A tyrosine on one strand of the target lay where the two ends of a 66-residue minibinder came together. The target was a Roadblock/LC7 domain-containing protein from a Candidatus Lokiarchaeota archaeon. All structures and changes in binding described here were computed, not measured.

Target sequence: MRIINFNVNEVQRGMNDIVENSDICGSILCSQEGLIIVDTFGYDSIYNTETISAMSASMIHEHNYGFIPPEEIILIYNNEKIVIRNIFLEEKDQEFLLISIIPINMRYFKRKVNKLEKIIKDNL

Starting binder sequence: QLREVELFFPKSEAYERLAARLGGTVEEPDDEEDRDRIRVVIPAPNLERVSPSLLEKAAELYDVLR

The predicted pose of the binder on its target:
């Protein structure tokens, strides 16, 4: 597989802007295996982003869904949600995961996640 | 702790049996942006019976968030 070195700096900037102008705690773009490409967390973040991406990839590829993996998983905890979205690029036959940590009371969070997805797709 | 899991699949007529097998229900989309997808909602207690692996991974993720 050839990973096109798309404009990673534009993806990073775009994702940072959306997260900073919303209540989203942070987002990670990773490969289907959970290898991080871009994240919006700082170096002093308390989040273990490698564990988050690896577990998210493991969940979306669980064998017990029947015939296809879900396009999106939303884990709903008491105080936050984790939104795991499979981004599939048909023309390139490539799959990525967009993982977002969202406060439980954030309204219209799906619109913000869609904006993150658009930034990613526009720069691949 | 984990309260529930929502799974979103492409629109298809075949998902009622899958939802029941996963301990969940097919529910109406709660947002207009999801109207073309099948939404399966699985309460955490039901997940413990049918997919302890997924529940364990969700619990591990919760520990990382703290």
């Amino acid at each position: 597989m050839r990973i096109i070195n798309f404009n990673v700096n534009e993806v990073q900037r775009g994702m940072n802007d959306i997260v900073e102008n919303s209540d989203i705690c942070g987002s990670i773009l990773c490969s289907q295996e959970g290898l991080i490409i871009v994240d919006t967390f700082g170096y002093d973040s308390i989040y273990n982003t490698e564990t988050i991406s690896a577990m998210s990839a493991s969940m979306i590829h669980e064998h017990n869904y029947g015939f296809i993996p879900p396009e999106e998983i939303i884990l709903i905890y008491n105080n936050e949600k984790i939104v795991i979205r499979n981004i599939f690029l048909e023309e390139k036959d490539q799959e990525f995961l967009l993982i977002s940590i969202i406060p439980i009371n954030m309204r219209y969070f799906k619109r913000k996640v869609n904006k993150l997805e658009k930034i990613i797709k526009d720069n691949l | 702790q984990l309260r529930e899991v929502e799974l979103f699949f492409p629109k298809s007529e075949a998902y009622e049996r899958l939802a029941a097998r996963l301990g969940g229900t097919v529910e109406e989309p709660d947002d207009e942006e999801d109207r073309d997808r099948i939404r399966v909602v699985i309460p955490a207690p039901n997940l413990e019976r049918v997919s302890p692996s997924l529940l364990e991974k969700a619990a591990e993720l919760y520990d990382v968030l703290r």

The binder's first strand paired with the target strand spanning E71 to I76. Its third helix lay across the target's I52, M55, M59 and that tyrosine, Y77, while an acidic binder loop faced the target's K110 and R111. Each design added mutations to the parent, the best binder up to that point. Mutated residues always belong to the binder.

The first design was E4->D/Y15->L. E4 paired through its backbone with target I76 and rested against it, while Y15 grazed target I68. When these mutations were introduced, predicted binding was essentially unchanged, and the parent was kept. D4 preserved the contacts with I76, as suits a position held by its backbone, and L15 made no lasting contact.

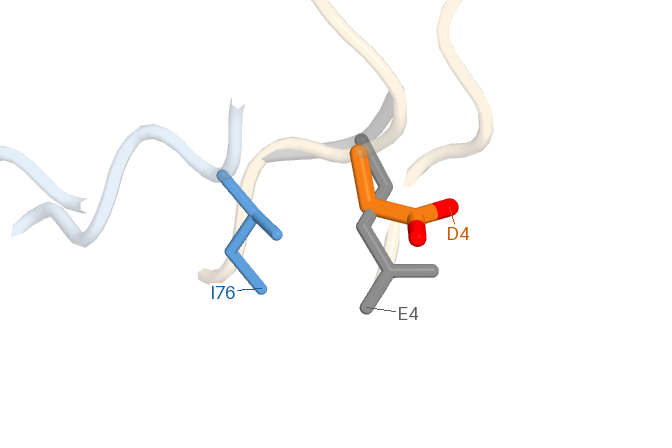
E4->D beside target I76, with the old side chain in gray, the new one in orange and target residues in blue. Throughout, dashed lines are the polar contacts of just the one model drawn; only those that persist from model to model count as bonds in the text.

In E6->D/F9->Y, E6 had paired with the backbone of target I74 and leaned on I76, and F9 had covered target P69 and P70. Binding was expected to stay level with the parent. D6 kept the pairing but no longer reached I76. Y9 still covered the prolines and added a hydrogen bond to the target I68 backbone, without evident benefit.

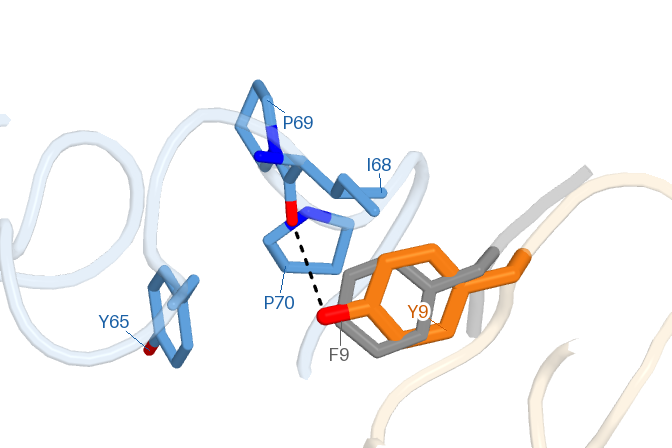
F9->Y with target Y65, I68, P69 and P70.

L7->I/L22->S altered two leucines that touched target Y65, with L7 also meeting P70 and I73. The mutant was predicted to bind much as the parent did. I7 filled the same hydrophobic site. S22 lost touch with the target, suggesting that this contact was peripheral.

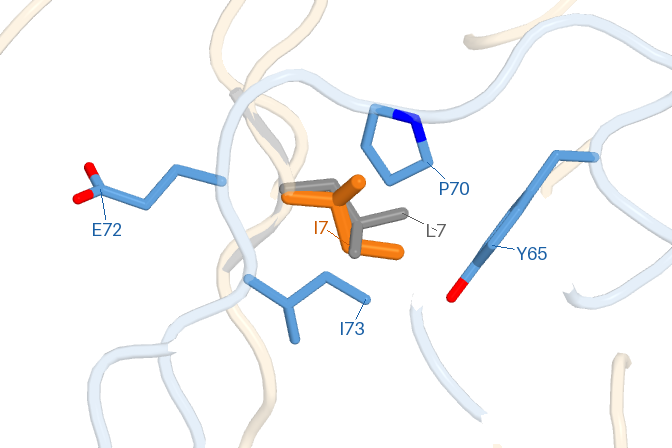
L7->I with target Y65, P70, E72 and I73.

Next came R3->Q/Y15->L/L55->F. R3 paired with target I76 and lay against N78, Y15 only brushed target I68, and L55 had no stable partner. Predicted affinity turned out about the same. Q3 retained the pairing and hydrogen-bonded to N78, while neither L15 nor F55 engaged the target.

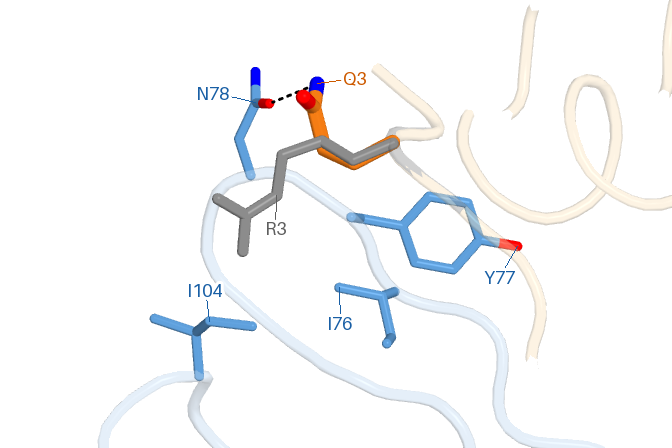
R3->Q with target I76, Y77, N78 and I104.

K57->G/Y62->I changed the third helix. K57 had stretched across target M55 and M59, hydrogen-bonded to S58 and formed a salt bridge with E62, while Y62 rested on target Y77. Modelled binding worsened, and the design was set aside. I62 still met Y77, but G57 scarcely reached the methionines. Losing the lysine's nonpolar stem and charged tip was the likelier cause, and glycine also tends to destabilize helices.

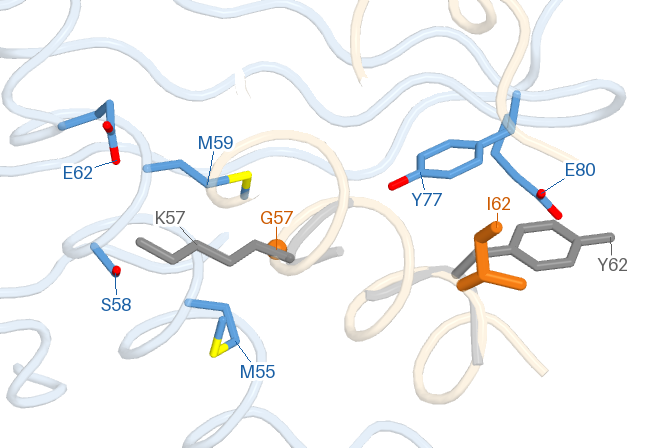
K57->G/Y62->I with target M55, S58, M59, E62, Y77 and E80.

In E6->N/V50->L/S51->E, the original E6 touched target I74 and I76, V50 grazed target N64, and S51 hydrogen-bonded to N64. With these mutations, predicted binding was essentially unchanged. N6 kept only its backbone pairing, and L50 lay clear of the target. E51 bonded to target H63 and the N64 backbone, apparently an even exchange.

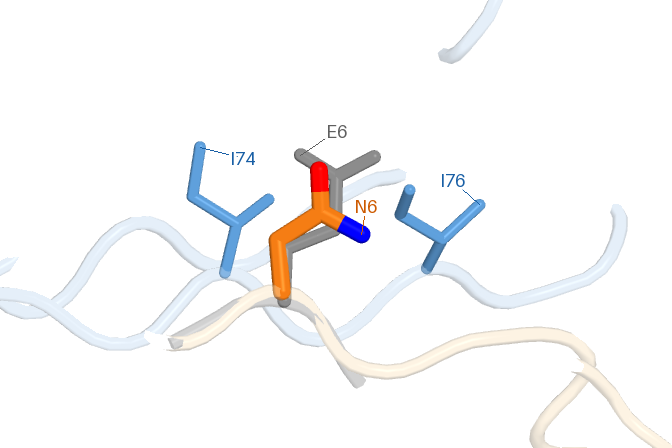
E6->N with target I74 and I76.

E4->F/L61->F/L65->N involved E4, beside target I76, and two helix leucines. L61 touched target I52, M55, M59 and I82, and L65 nestled among target Y47, Y77, E80, I82 and I101. Binding was expected to decrease relative to the parent. F4 kept its contacts and F61 extended to target S56 and L75. N65, however, left Y77, E80, I82 and I101, and bonded to the target N48 backbone. A polar amide probably suited this largely hydrophobic pocket poorly, although crowding by F61 could also have contributed.

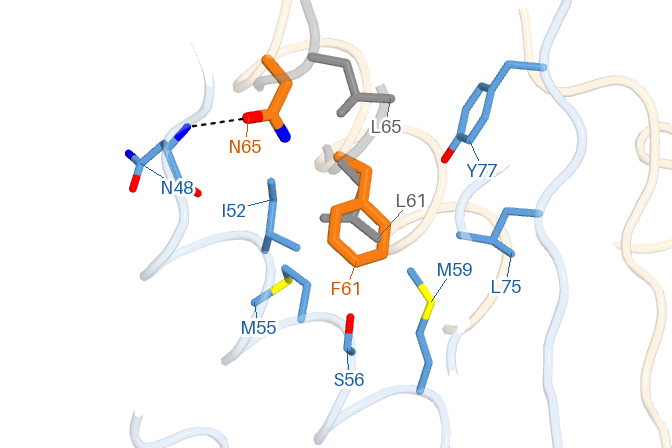
L61->F/L65->N with target N48, I52, M55, S56, M59, L75 and Y77.

L54->Q/Y62->F/L65->I replaced L54, which lay on target M59 and E62, along with Y62 on target Y77 and L65 in its pocket. The mutant was predicted to bind as the parent did. Q54 added hydrogen bonds to target Y65 and the M59 backbone, and F62 stayed on Y77. I65 kept target I82 and I101, consistent with a pocket that accepted other hydrophobic shapes.

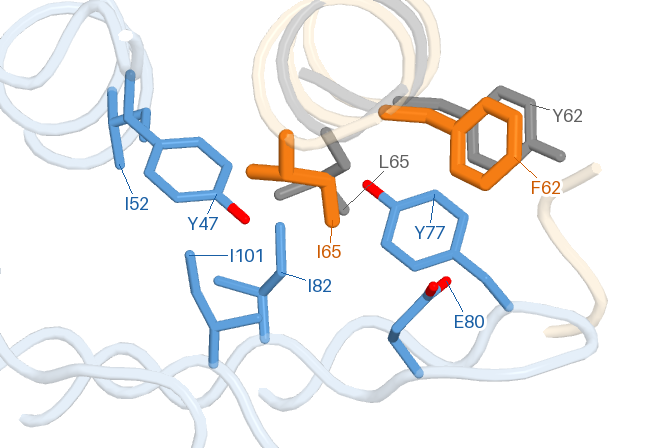
L65->I/Y62->F with target Y47, I52, Y77, E80, I82 and I101.

E4->R/L61->I revisited E4, on target I76, and L61, among target I52, M55, M59 and I82. Predicted affinity turned out higher, and this design became the parent. R4 made the same contacts as E4, while I61 lost I82. Elsewhere, binder R37 gained a salt bridge to target E71, and binder D30 and D31 lost theirs to target K110. These contacts did not explain the gain, and neither mutation was tested alone.

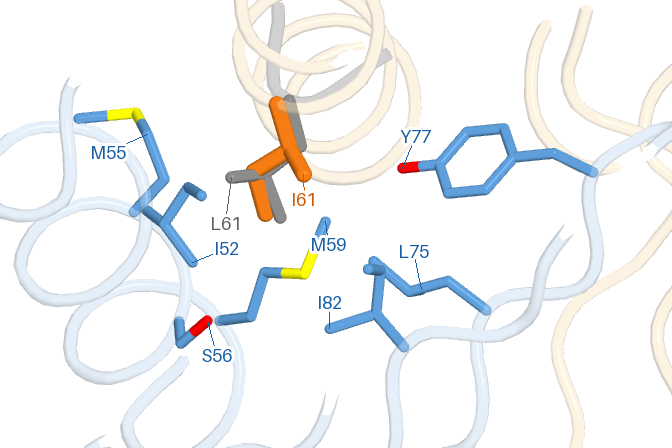
L61->I with target I52, M55, S56, M59, L75, Y77 and I82.

In E60->R/I61->V, E60 had rested on target M55, and I61 on I52, M55 and M59. Modelled binding held, so the parent stayed. R60 still touched M55, suggesting that the side-chain stem mattered more than its charge. The smaller V61 gave up M59 at no apparent cost.

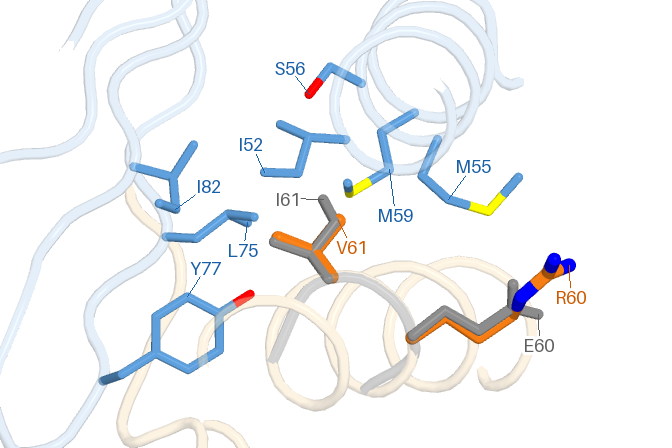
I61->V/E60->R with target I52, M55, S56, M59, L75, Y77 and I82.

E13->P/R37->K/R66->Q changed two residues without stable target contacts, together with R37, which formed salt bridges to target E71 and E72 but sat near the positive R85 and K110. When these mutations were introduced, predicted binding improved, and all three were carried forward. K37 kept the E71 bridge without the close like charges, Q66 grazed target E80, and P13 stayed off the interface. Reduced repulsion may have helped, as might a loop stiffened by proline, but the effects were not separated.

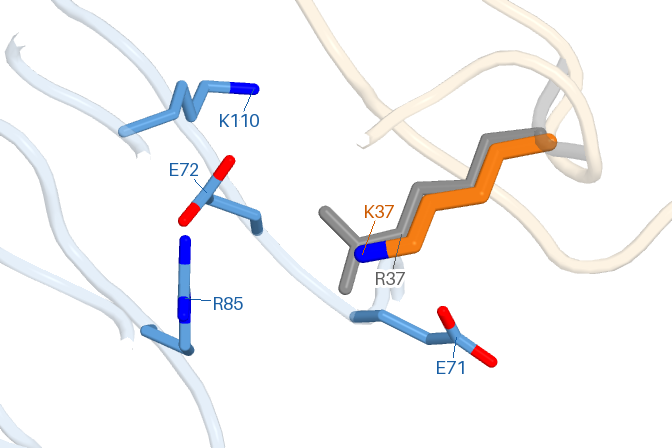
R37->K with target E71, E72, R85 and K110.

R3->Q/E60->R was built on this new parent, where R3 paired with target I76 and touched Y77 and N78, and E60 lay on target M55. Binding was expected to stay level. Q3 again hydrogen-bonded to N78 and R60 again met M55, so both positions appeared tolerant of a change in charge.

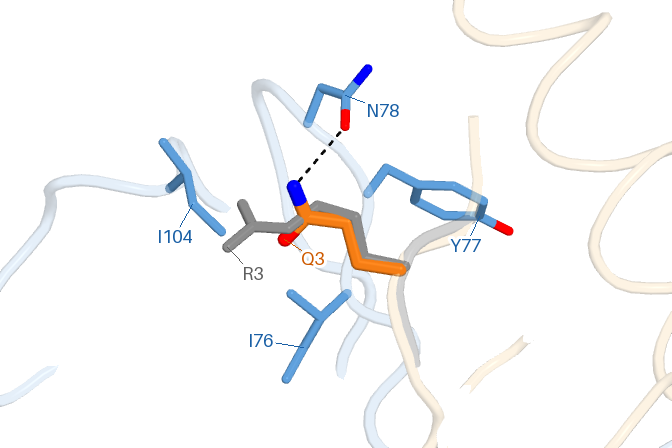
R3->Q with target I76, Y77, N78 and I104.

In F9->R/V50->L, F9 had covered target Y65, P69 and P70, while V50 skimmed target N64. The mutant was predicted to bind less avidly than the parent. R9 touched only target I68, and L50 still skimmed N64. Since V50->L had been tolerated earlier, the probable cause was the loss of an aromatic face against the proline rings.

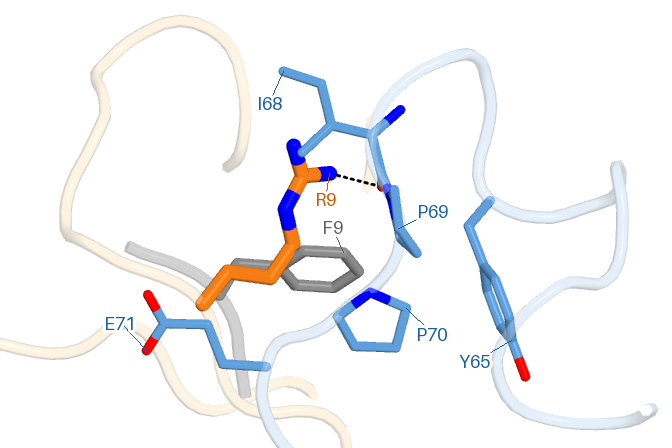
F9->R with target Y65, I68, P69, P70 and E71.

L7->M/F9->I/A58->E altered L7 and F9, which together covered target Y65, P69, P70 and I73, and A58, whose backbone hydrogen-bonded to target Y77. Predicted affinity turned out far lower, and the binder shifted on the target. M7 met target H63 and I73, I9 kept only P70, and E58 pressed on Y77 without the hydrogen bond. Uncovering the Y65 loop and placing a charge beside a hydrophobic surface were both plausible causes.

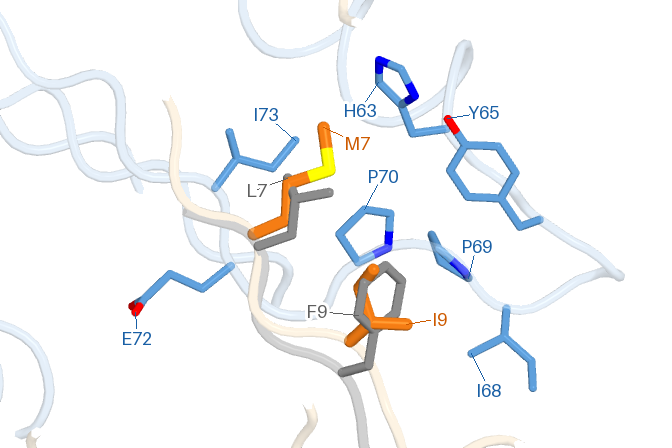
L7->M/F9->I with target H63, Y65, I68, P69, P70, E72 and I73.

E33->L/A58->V replaced E33, which formed a salt bridge with target R111 and a hydrogen bond with N114, and A58, beside target Y77. Modelled binding worsened. L33 traded its polar bonds for packing against target K110 and R111. V58 kept the Y77 bond and added contact with target M59 and L75, but binder S51 and L54 lost hydrogen bonds to target E62. The bulkier valine may have nudged the helix out of place.

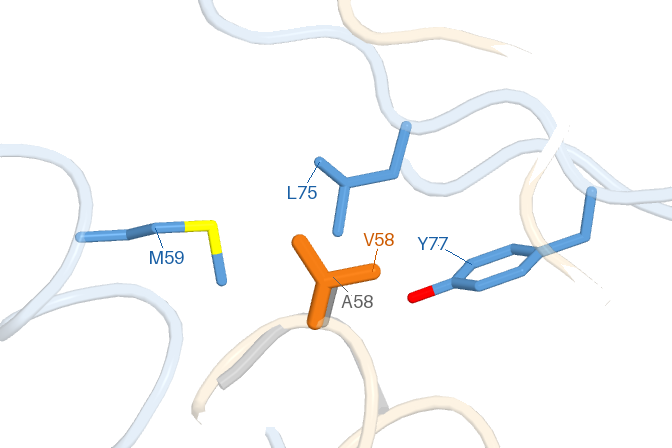
A58->V with target M59, L75 and Y77.

E33->L/I61->V again removed the glutamate bonded to target R111 and N114, and shortened I61, which in this parent touched target M55 and I82. With these mutations, predicted binding was essentially unchanged. L33 lay against K110 and R111 as before, and V61 kept only M55. Tolerance of L33 here pointed to A58->V as the likely liability in the preceding design.

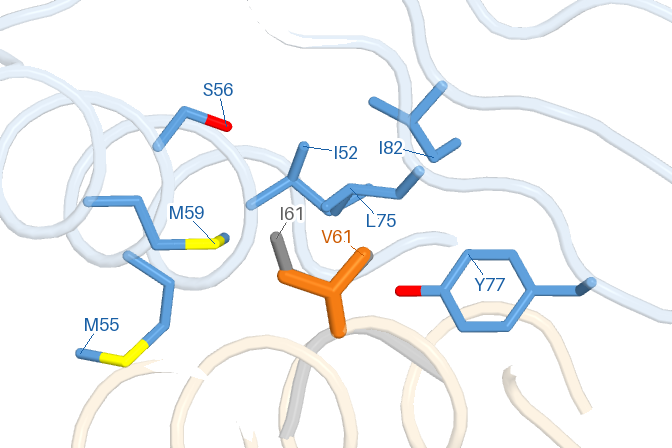
I61->V with target I52, M55, S56, M59, L75, Y77 and I82.

In Q1->G/Y62->Q/V64->A, Q1 had paired with the target N78 backbone, Y62 had rested on target Y77, and V64 had touched target Y47, N48, T51 and I52. Binding was expected to stay level with the parent. G1 lost its pairing, Q62 remained on Y77, and A64 left Y47 but gained a backbone hydrogen bond to N48. Position 62 apparently needed no ring, which reinforced the earlier suspicion of K57->G.

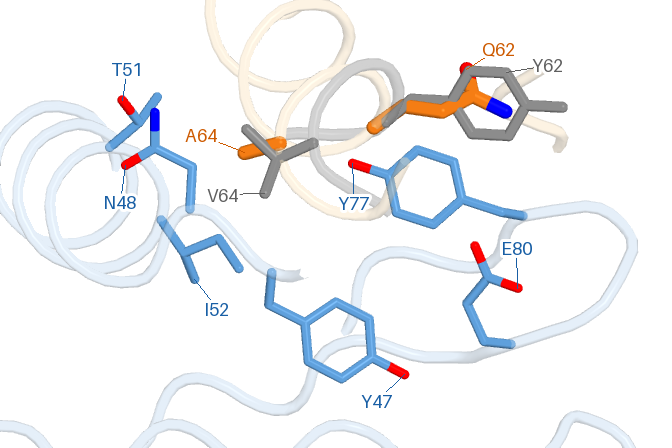
V64->A/Y62->Q with target Y47, N48, T51, I52, Y77 and E80.

A14->M/L65->M changed A14, which grazed target F67, and L65, in the pocket of target Y47, Y77, E80, I82 and I101. The mutant was predicted to bind about as well as the parent, which was retained. M14 made no lasting contact. M65 reproduced the leucine's contacts, as befits a flexible hydrophobic chain of similar size.

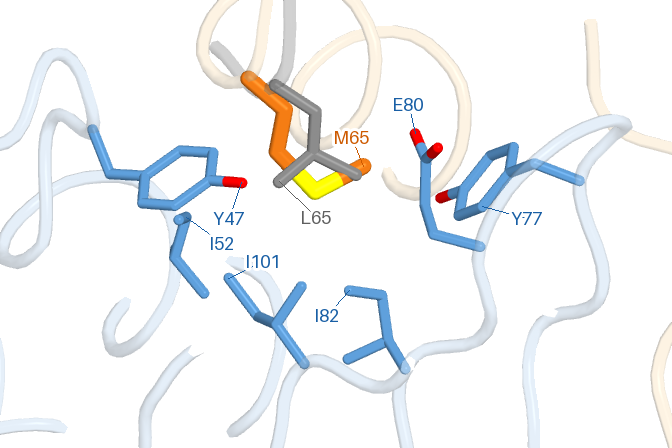
L65->M with target Y47, I52, Y77, E80, I82 and I101.

The best design overall was E4->R/E13->P/R37->K/L61->I/R66->Q. It was predicted to bind far better than the starting binder, with a confidently modelled interface.

Final binder sequence: QLRRVELFFPKSPAYERLAARLGGTVEEPDDEEDRDKIRVVIPAPNLERVSPSLLEKAAEIYDVLQ

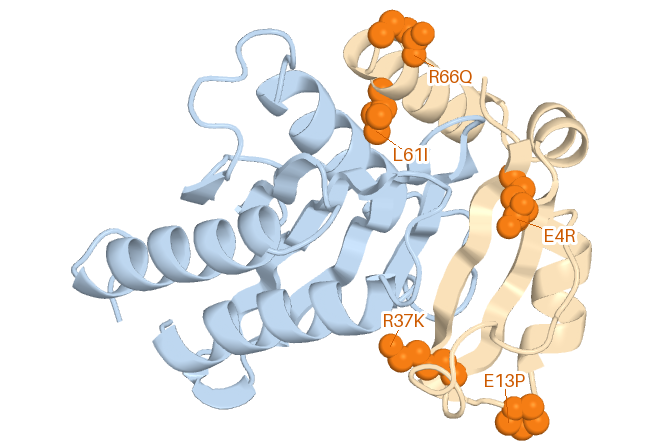
The final complex, with the target in pale blue, the binder in pale orange and side chains that differ from the start as orange spheres.

The predictions favored a binder whose first strand paired with the target from E71 to I76, with considerable freedom in the side chains at binder positions 3, 4 and 6. Against the target's Y65 and proline loop, they favored leucine or isoleucine at binder position 7 and an aromatic ring at 9. Along the binder's third helix, they favored lysine at 57 reaching target E62, a small alanine at 58 beside target Y77, isoleucine or valine at 61 on target M55, and leucine, isoleucine or methionine at 65 against target I82 and I101. Lysine at binder position 37, facing target E71, belonged to the best combination.

The mutations to avoid, each inferred from designs with several changes, were loss of the ring at binder position 9, glycine at 57, bulk or charge at 58, and asparagine at 65, at least alongside phenylalanine at 61. Extra hydrogen bonds at the rim brought no clear predicted gain.